Researcher: The target is a HEPN domain-containing protein, with this sequence: MPVSRDCFLDIAKDSLKNSGEQWTRNAISRSYYFMFHSVKSIIIDKAPDRDKAGNRLPFGEHKRLSEYLCSGDAAEDYSLDGPTAEKIGMKLRSAHQKRCDADYALEKKINRIDALKMVVAAEEVARDVDSLSKP

The starting nanobody is: QVQLQESGGGLVQPGGSLRLSCAASGFDIDLFVMSWVRQAPGEGREWVSTILISLGLAYYADSVKGRFTIARDNVKNTLYLLMDSLKSDDTAVYYCARDSLYRDDYDYWGQGTQVTVSS

In silico complex, binder last:
Amino acid sequence: MPVSRDCFLDIAKDSLKNSGEQWTRNAISRSYYFMFHSVKSIIIDKAPDRDKAGNRLPFGEHKRLSEYLCSGDAAEDYSLDGPTAEKIGMKLRSAHQKRCDADYALEKKINRIDALKMVVAAEEVARDVDSLSKP
Amino acid sequence: QVQLQESGGGLVQPGGSLRLSCAASGFDIDLFVMSWVRQAPGEGREWVSTILISLGLAYYADSVKGRFTIARDNVKNTLYLLMDSLKSDDTAVYYCARDSLYRDDYDYWGQGTQVTVSS
Repeated sequence: MPVSRDCFLDIAKDSLKNSGEQWTRNAISRSYYFMFHSVKSIIIDKAPDRDKAGNRLPFGEHKRLSEYLCSGDAAEDYSLDGPTAEKIGMKLRSAHQKRCDADYALEKKINRIDALKMVVAAEEVARDVDSLSKP
Repeated sequence: QVQLQESGGGLVQPGGSLRLSCAASGFDIDLFVMSWVRQAPGEGREWVSTILISLGLAYYADSVKGRFTIARDNVKNTLYLLMDSLKSDDTAVYYCARDSLYRDDYDYWGQGTQVTVSS
């Protein structure tokens, strides 16, 4: 088996041992994917692509997942603690935007402090996912 | 019940050294991003230094790089700022602060400790 999701966080932390912005961007990107895969370990099915009225949501999979958590719908559907699921959703939403900037906005200055915050937020998400997984 | 208490400030001559302490209670500093922020009289707040606890990595404002060292003692749940080669421009109230992690702010601050660099 090639890797576990923990490898993304390891790469993010190792990237932050270096000072160039390419490493800051990599740390943001890898921390985001660690969060995403942590969440997917408990939100097994694809997040809904339609609202309650049946209209197709205009979001890709990543935004659908974070909005599913933020709305409270994931907690209801999976019988999870609502406040914890909402907190995870807010972090995933913020992290997704920062990852998009890090990967695609080449002209934007990316601050190293945002990468530091992202690693810590990713670790908190993993702990919160673990707490939701307990019987 | 989250509390941050700074200490170790004082009056020092230019070129002198001080060690600031920030005792934390109600949370584990290892699980959060911790920073030192300072405010000189009549000025806004200025970020000084941040530590990523899990990696032992630290980052500094250009104005203090090479002179200040951020550190912590996880047994005592205490953050430190070791200040060397102090200049008059370093005169300020120094705060430790806990990052909110997903907002662009700090969710808890200490009361501050005064550092005065003067002959």

Modeller: All structures and binding changes here come from prediction, not from laboratory measurement.

Researcher: Numbering sequentially along each chain, the first step changes the binder's T to I at position 50 in CDR2, and L to K at position 101 in CDR3. What happens?

Modeller: The pair ranks worse, so the starting design remains the parent. T50 only grazes target I113, while L101 packs against target K117 and V120. A lysine beside K117 could be repelled, but the variant has no reliable pose, and neither mutation is isolated.

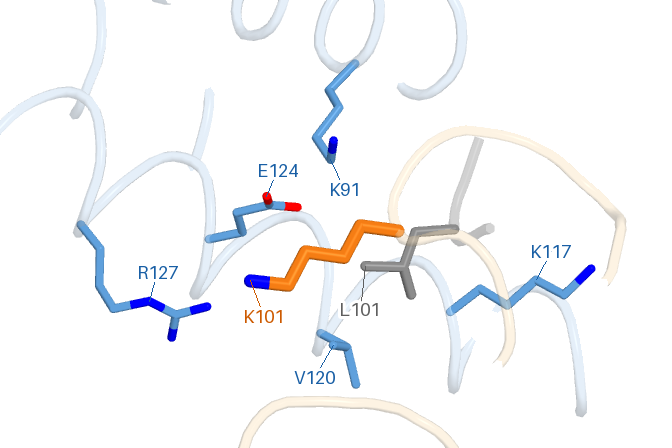
L to K at position 101, overlaid on the parent's pose near target K117 and V120, with the old side chain gray, the new one orange and target residues blue. Here and below, any dashes link polar atoms that lie close in one sampled model; only those that persist from model to model count as bonds in the text.

Researcher: What about S to Y at position 54, in CDR2?

Modeller: It comes out behind in the prediction. The serine just brushes target E123. A bulky ring may be hard to fit there, though the variant's placement is too uncertain to tell.

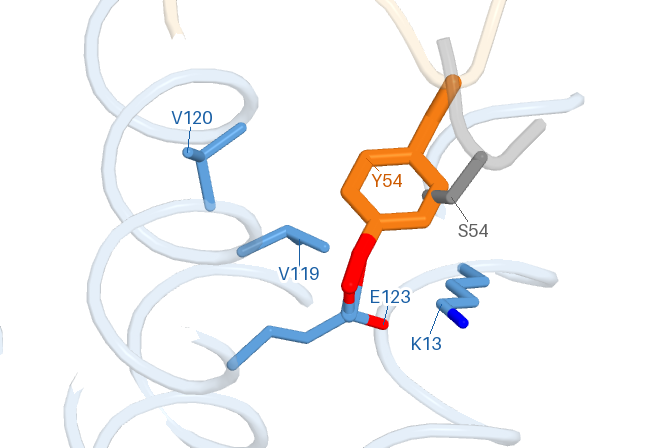
S to Y at position 54, with target K13, V119, V120 and E123.

Researcher: And Y to F at position 59, also in CDR2?

Modeller: That is computed to be unfavorable. Y59 lies against target R112 and L116, whereas the variant cannot be placed with confidence. Phenylalanine lacks only the hydroxyl, which suggests that this polar group matters.

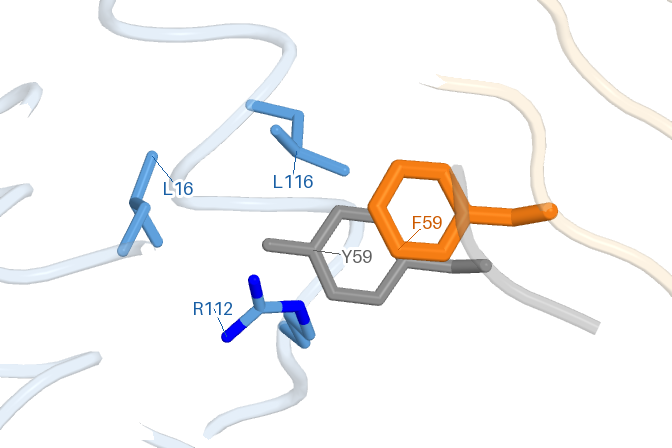
Y to F at position 59, with target L16, R112 and L116.

Researcher: How does F to Y at position 32, in CDR1, fare?

Modeller: It ranks better and becomes the parent. F32 has only glancing contact with target V120. Y32 keeps that and just reaches target E124. The added hydroxyl plausibly suits the carboxylate, although no hydrogen bond appears in this pose.

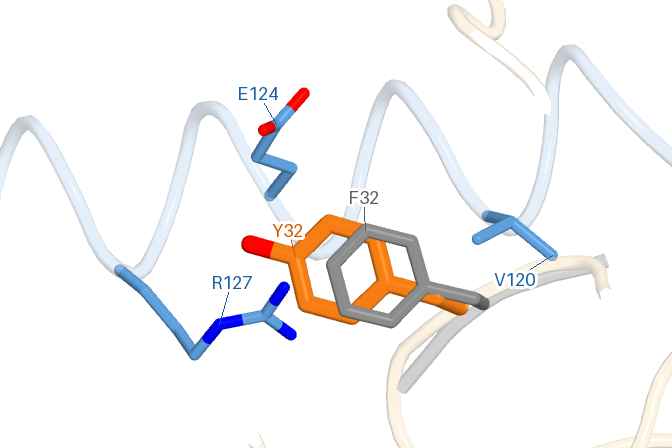
F to Y at position 32, with target V120, E124 and R127.

Researcher: What does L to W at position 57, in CDR2, do?

Modeller: It ranks about the same, so the leucine stays. L57 rests on target L116. Tryptophan extends to target R112 as well, and binder L55 picks up target V119, but the extra packing brings no clear predicted benefit.

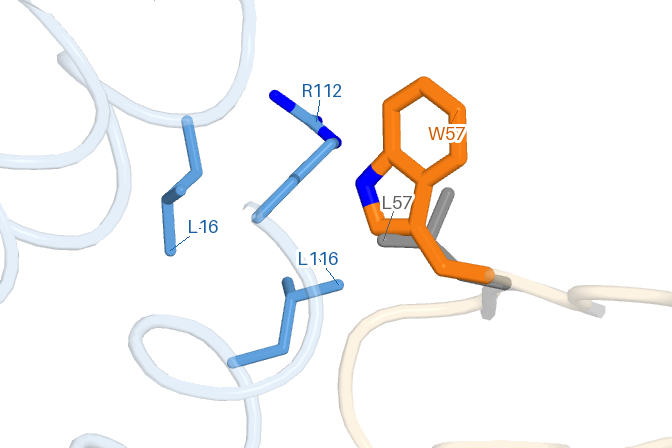
L to W at position 57, with target L16, R112 and L116.

Researcher: Next come L to D at position 31, in CDR1, and S to I at position 54.

Modeller: Together they rank far worse. In the parent, L31 packs against target R127, and S54 skims target V120 and E123. Aspartate might seem a natural partner for arginine, but no dependable pose emerges. Lost leucine packing or a branched, nonpolar group beside E123 could each be responsible.

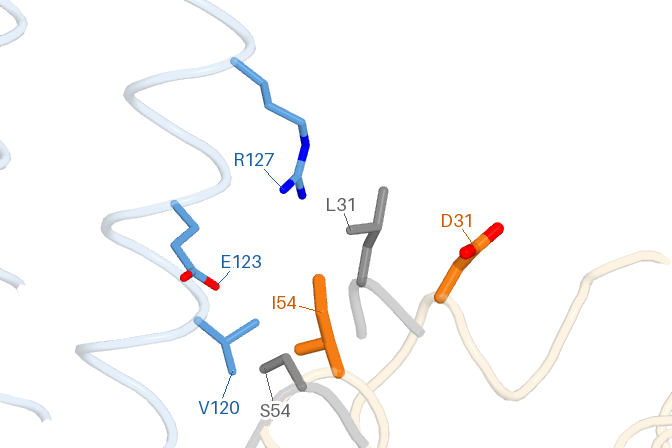
L to D at position 31 and S to I at position 54, with target V120, E123 and R127.

Researcher: What about D to E at position 105, in CDR3?

Modeller: It comes out behind in the prediction. D105 has no consistent contact with the target, and the variant's pose is uncertain, so the contacts don't explain this result.

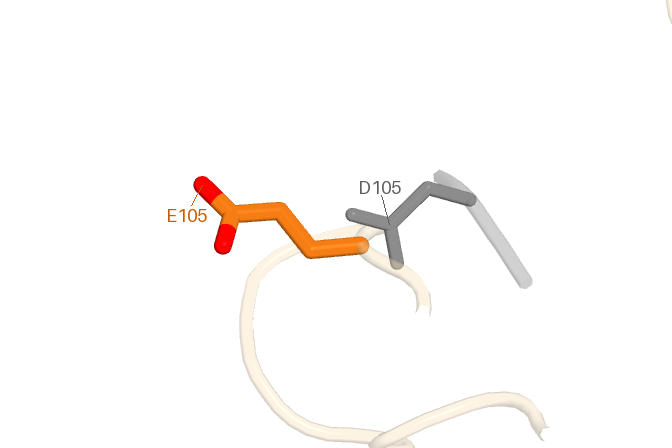
D to E at position 105, with no target residue close enough to draw.

Researcher: And L to W at position 101 with Y to F at position 102, both in CDR3?

Modeller: That step is computed to be strongly unfavorable. L101 sits against target V120 and A121, and Y102 against target K91. The variant has no trustworthy pose. Tryptophan may be too large, the hydroxyl at 102 may be needed, or both.

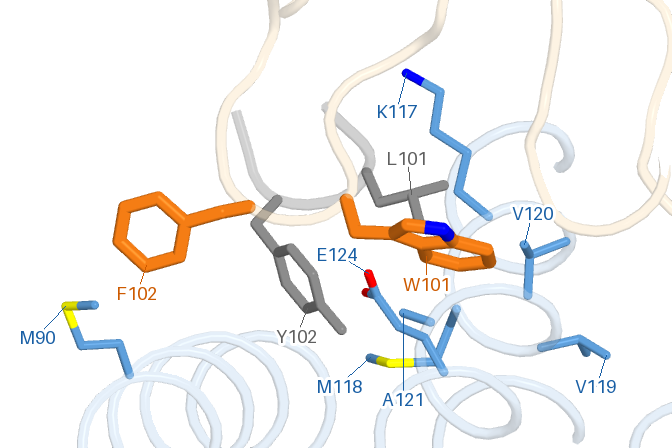
L to W at position 101 and Y to F at position 102, overlaid on the parent's pose near target M90, K117, V120 and A121.

Researcher: How about L to R at position 31 with L to Y at position 101?

Modeller: This comes out far ahead in the prediction, and both mutations carry forward. Where L101 met target V120 and A121, Y101 settles among target K91, S94, K117, M118 and A121. It hydrogen-bonds to the backbone of target K91 and A95, and makes a backbone hydrogen bond with target K98. R31 packs against target R127 as the leucine did, despite the like charges.

The pose also shifts. Binder V33 moves from target V120 to L116, binder T50 and framework residue W47 gain packing against target I113, and binder L55 and L57 leave target L116. A ring fitting between helices is a plausible source of the gain, but this step cannot apportion credit between the mutations.

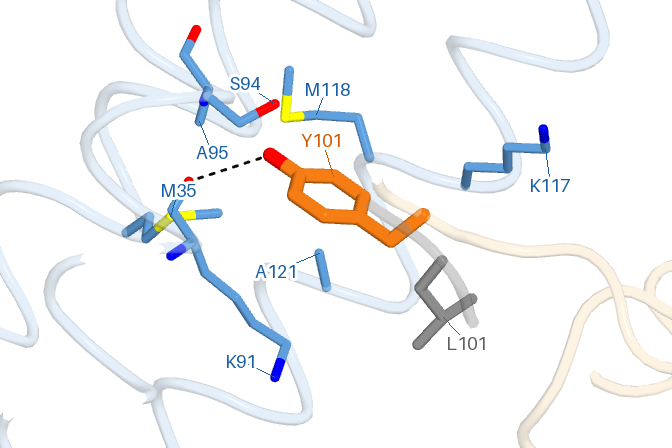
L to Y at position 101, with target K91, S94, A95, K117, M118 and A121.

Researcher: What follows from L to A at position 55 and Y to I at position 59, both in CDR2?

Modeller: They rank far worse than the new parent. A55 still meets target K13, as L55 did. I59 retains packing against target R112 but loses the tyrosine's hydrogen bond to it and its contact with target L116. Binder L52 and L57 gain packing against target V119 and L116, respectively, and binder S54 hydrogen-bonds to target E123, evidently without compensating. The losses point toward position 59, though shrinking residue 55 may also cost something.

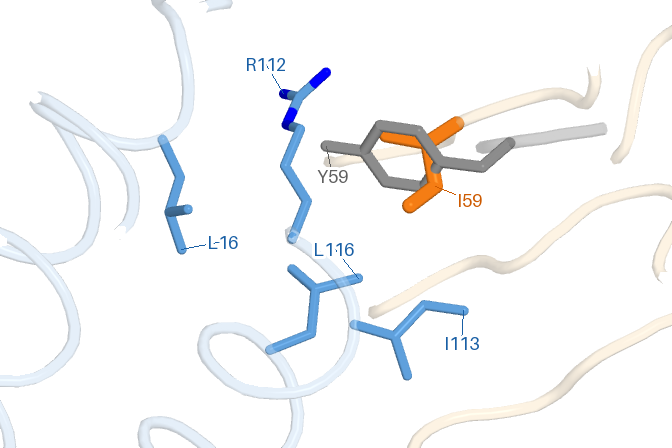
Y to I at position 59, with target L16, R112, I113 and L116.

Researcher: And Y to F at position 102 on its own?

Modeller: It is computed to be strongly unfavorable. Y102 lies along target M90, K91 and S94, and without its hydroxyl the binder has no convincing pose. A polar tip may suit the neighboring lysine and serine, although no specific hydrogen bond accounts for so large an effect.

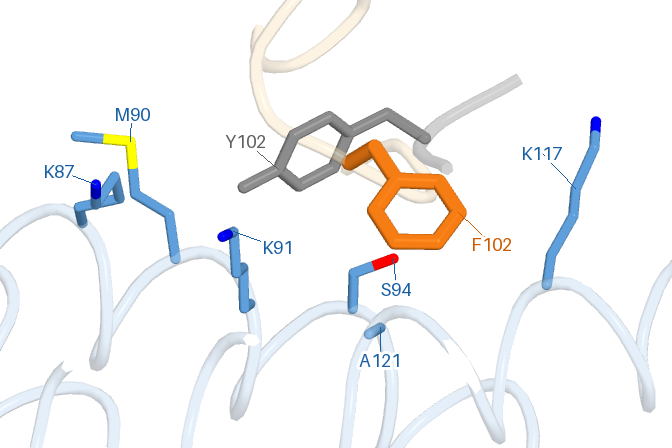
Y to F at position 102, with target K87, M90, K91 and S94.

Researcher: What about Y to L at position 101 with D to N at position 105?

Modeller: The pair comes out far behind in the prediction. Leucine occupies much the same site, touching target S94, A95, K117, M118 and A121, but loses the hydrogen bonds and the packing against target K91. Binder Y102 also loses target M90, and residue 105 gives up a faint contact with target K117. Binder D99 gains a salt bridge to K117, and binder D104 no longer sits close to target D114, yet these apparent advantages fall short. The missing ring may be the main cost, but the mutation at 105 could contribute.

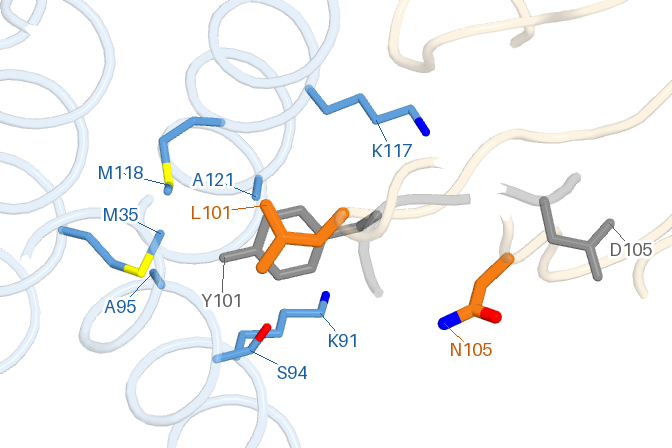
Y to L at position 101 and D to N at position 105, with target K91, S94, A95, K117, M118 and A121.

Researcher: How do Y to F at position 101 and R to S at position 103, in CDR3, compare?

Modeller: They rank better, giving a new parent. F101 loses the tyrosine's hydrogen bonds but packs against target K91, S94, A95, K98, K117, M118 and A121, suggesting that the ring matters more here than the hydroxyl. S103 keeps the backbone hydrogen bond that R103 made with target K117. Removing a positive charge near that lysine could help too, so either mutation may supply the gain.

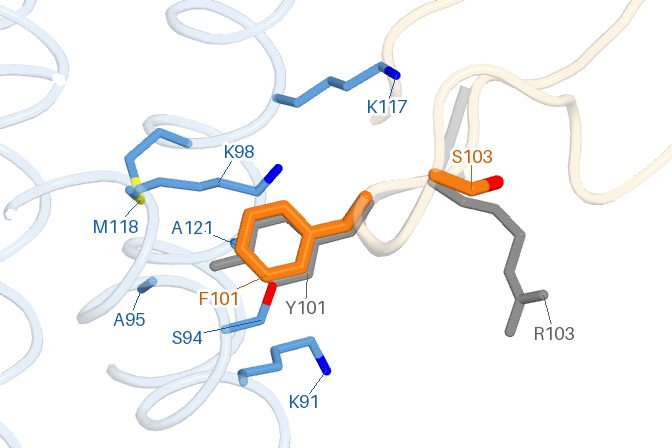
Y to F at position 101 and R to S at position 103, with target K91, S94, A95, K98, K117, M118 and A121.

Researcher: What does T to Y at position 50 do?

Modeller: It comes out about level, and the parent keeps threonine. T50 packs against target I113. Tyrosine adds a hydrogen bond to that residue's backbone and reaches target L116. Meanwhile binder V33 gains contact with I113 and binder W47 loses it, so the changes may cancel out.

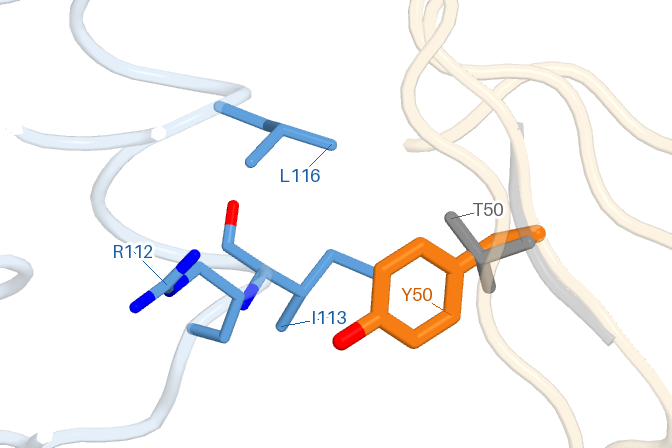
T to Y at position 50, with target R112, I113 and L116.

Researcher: And T to A at position 50, together with S to R at position 100 in CDR3?

Modeller: That ranks far worse. Alanine scarcely reaches target I113, and binder W47 loses that residue too, although binder Y59 gains it. R100 preserves the serine's backbone hydrogen bond with target K117. Thinner packing around I113 or a bulky positive group near K117 could explain the drop.

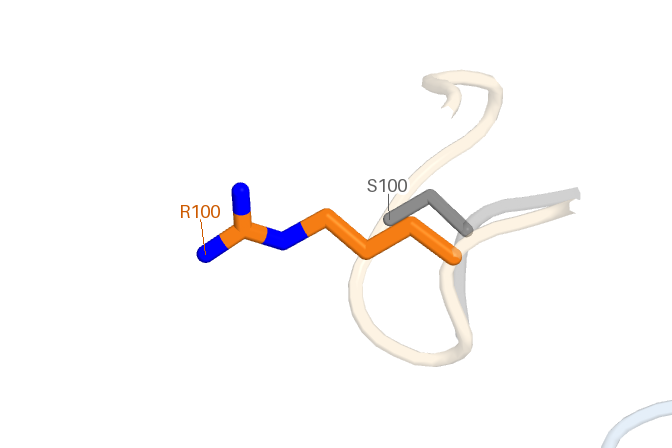
S to R at position 100, with no target residue close enough to draw.

Researcher: What about L to R at position 57 with D to Q at position 99, in CDR3?

Modeller: The combination is computed to be strongly unfavorable. In this parent, L57 contacts target L16 and D99 lies against target K117. The variant cannot be placed reliably. Putting a charge beside the leucine and removing a negative charge beside the lysine are both plausible penalties.

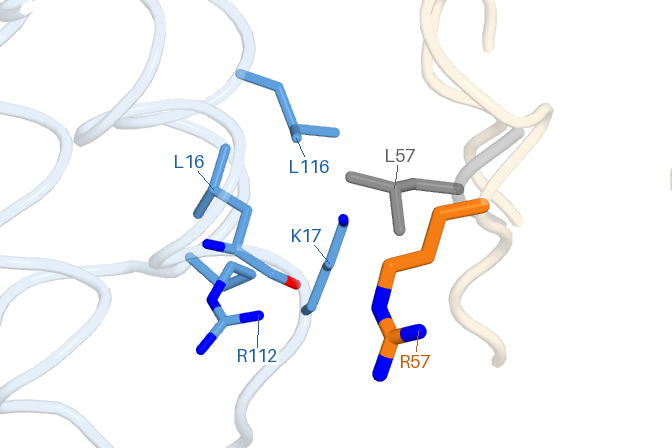
L to R at position 57, overlaid on the parent's pose near target L16, K17, R112 and L116.

Researcher: How does D to N at position 104, in CDR3, fare?

Modeller: It ranks about the same and is not kept. D104 sits near target D114, another negative charge, while neutral N104 only brushes target D114 and K117. The like-charge pairing apparently costs little.

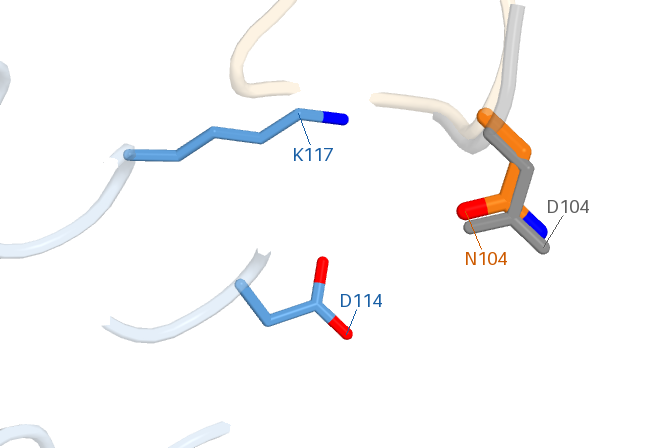
D to N at position 104, with target D114 and K117.

Researcher: And Y to H at position 32 with T to M at position 50?

Modeller: They come out behind in the prediction. In this parent Y32 hydrogen-bonds to target E124, whereas the shorter histidine merely grazes target V120 and E124. M50 keeps target I113 and adds L116, but binder W47 loses its hold on I113. Either loss could outweigh the added packing.

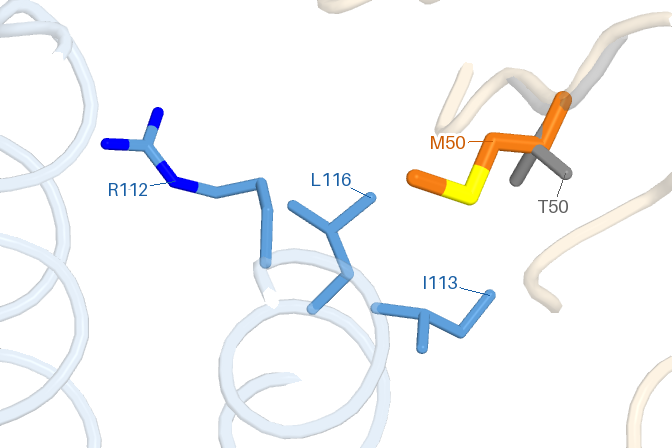
T to M at position 50, with target R112, I113 and L116.

Researcher: Which design ranks best overall?

Modeller: The one carrying L to R at position 31, F to Y at position 32, L to F at position 101 and R to S at position 103. It ranks far better than the start, and its interface is predicted with confidence.

Its sequence is: QVQLQESGGGLVQPGGSLRLSCAASGFDIDRYVMSWVRQAPGEGREWVSTILISLGLAYYADSVKGRFTIARDNVKNTLYLLMDSLKSDDTAVYYCARDSFYSDDYDYWGQGTQVTVSS

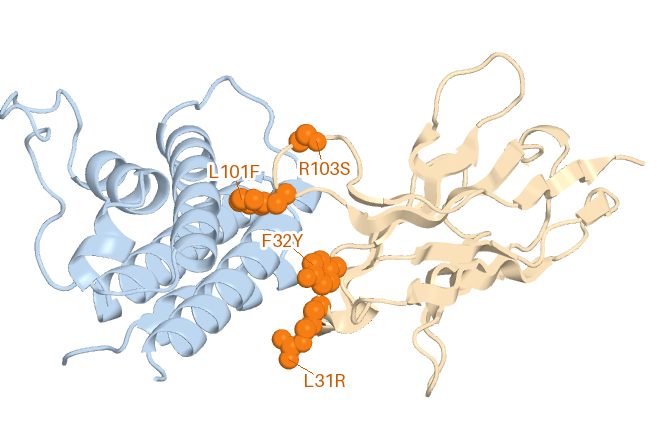
The whole final complex, with the target pale blue, the binder pale orange and the side chains that differ from the start as orange spheres.

Researcher: So what does this target want from a binder?

Modeller: The predictions favor neighboring aromatic residues in CDR3. Position 101 suits phenylalanine or tyrosine, lodged between the target's helical stretches around S94 and M118. Position 102 favors tyrosine, hydroxyl included, against target M90, K91 and S94. The same loop holds target K117 through D99 packing and backbone hydrogen bonds at S100 and S103.

Beyond CDR3, they favor tyrosines at 32 and 59, hydrogen-bonded to target E124 and R112, respectively. Largely nonpolar packing completes the interface: binder W47 and T50 cover target I113, V33 and L52 meet target L116, and L55 and L57 rest on target K13 and L16. Binder R31 is tolerated beside target R127, though its own contribution is unresolved.

The predictions argue against removing the hydroxyl at 59 or 102, placing tyrosine at 54, or lengthening D105 to glutamate. Lysine, tryptophan or leucine at 101, and arginine at 57 or 100, also look unpromising, though that evidence comes from paired mutations. Larger rings at 50 or 57 add contacts without improving predicted binding, and neutralizing D104 makes little difference.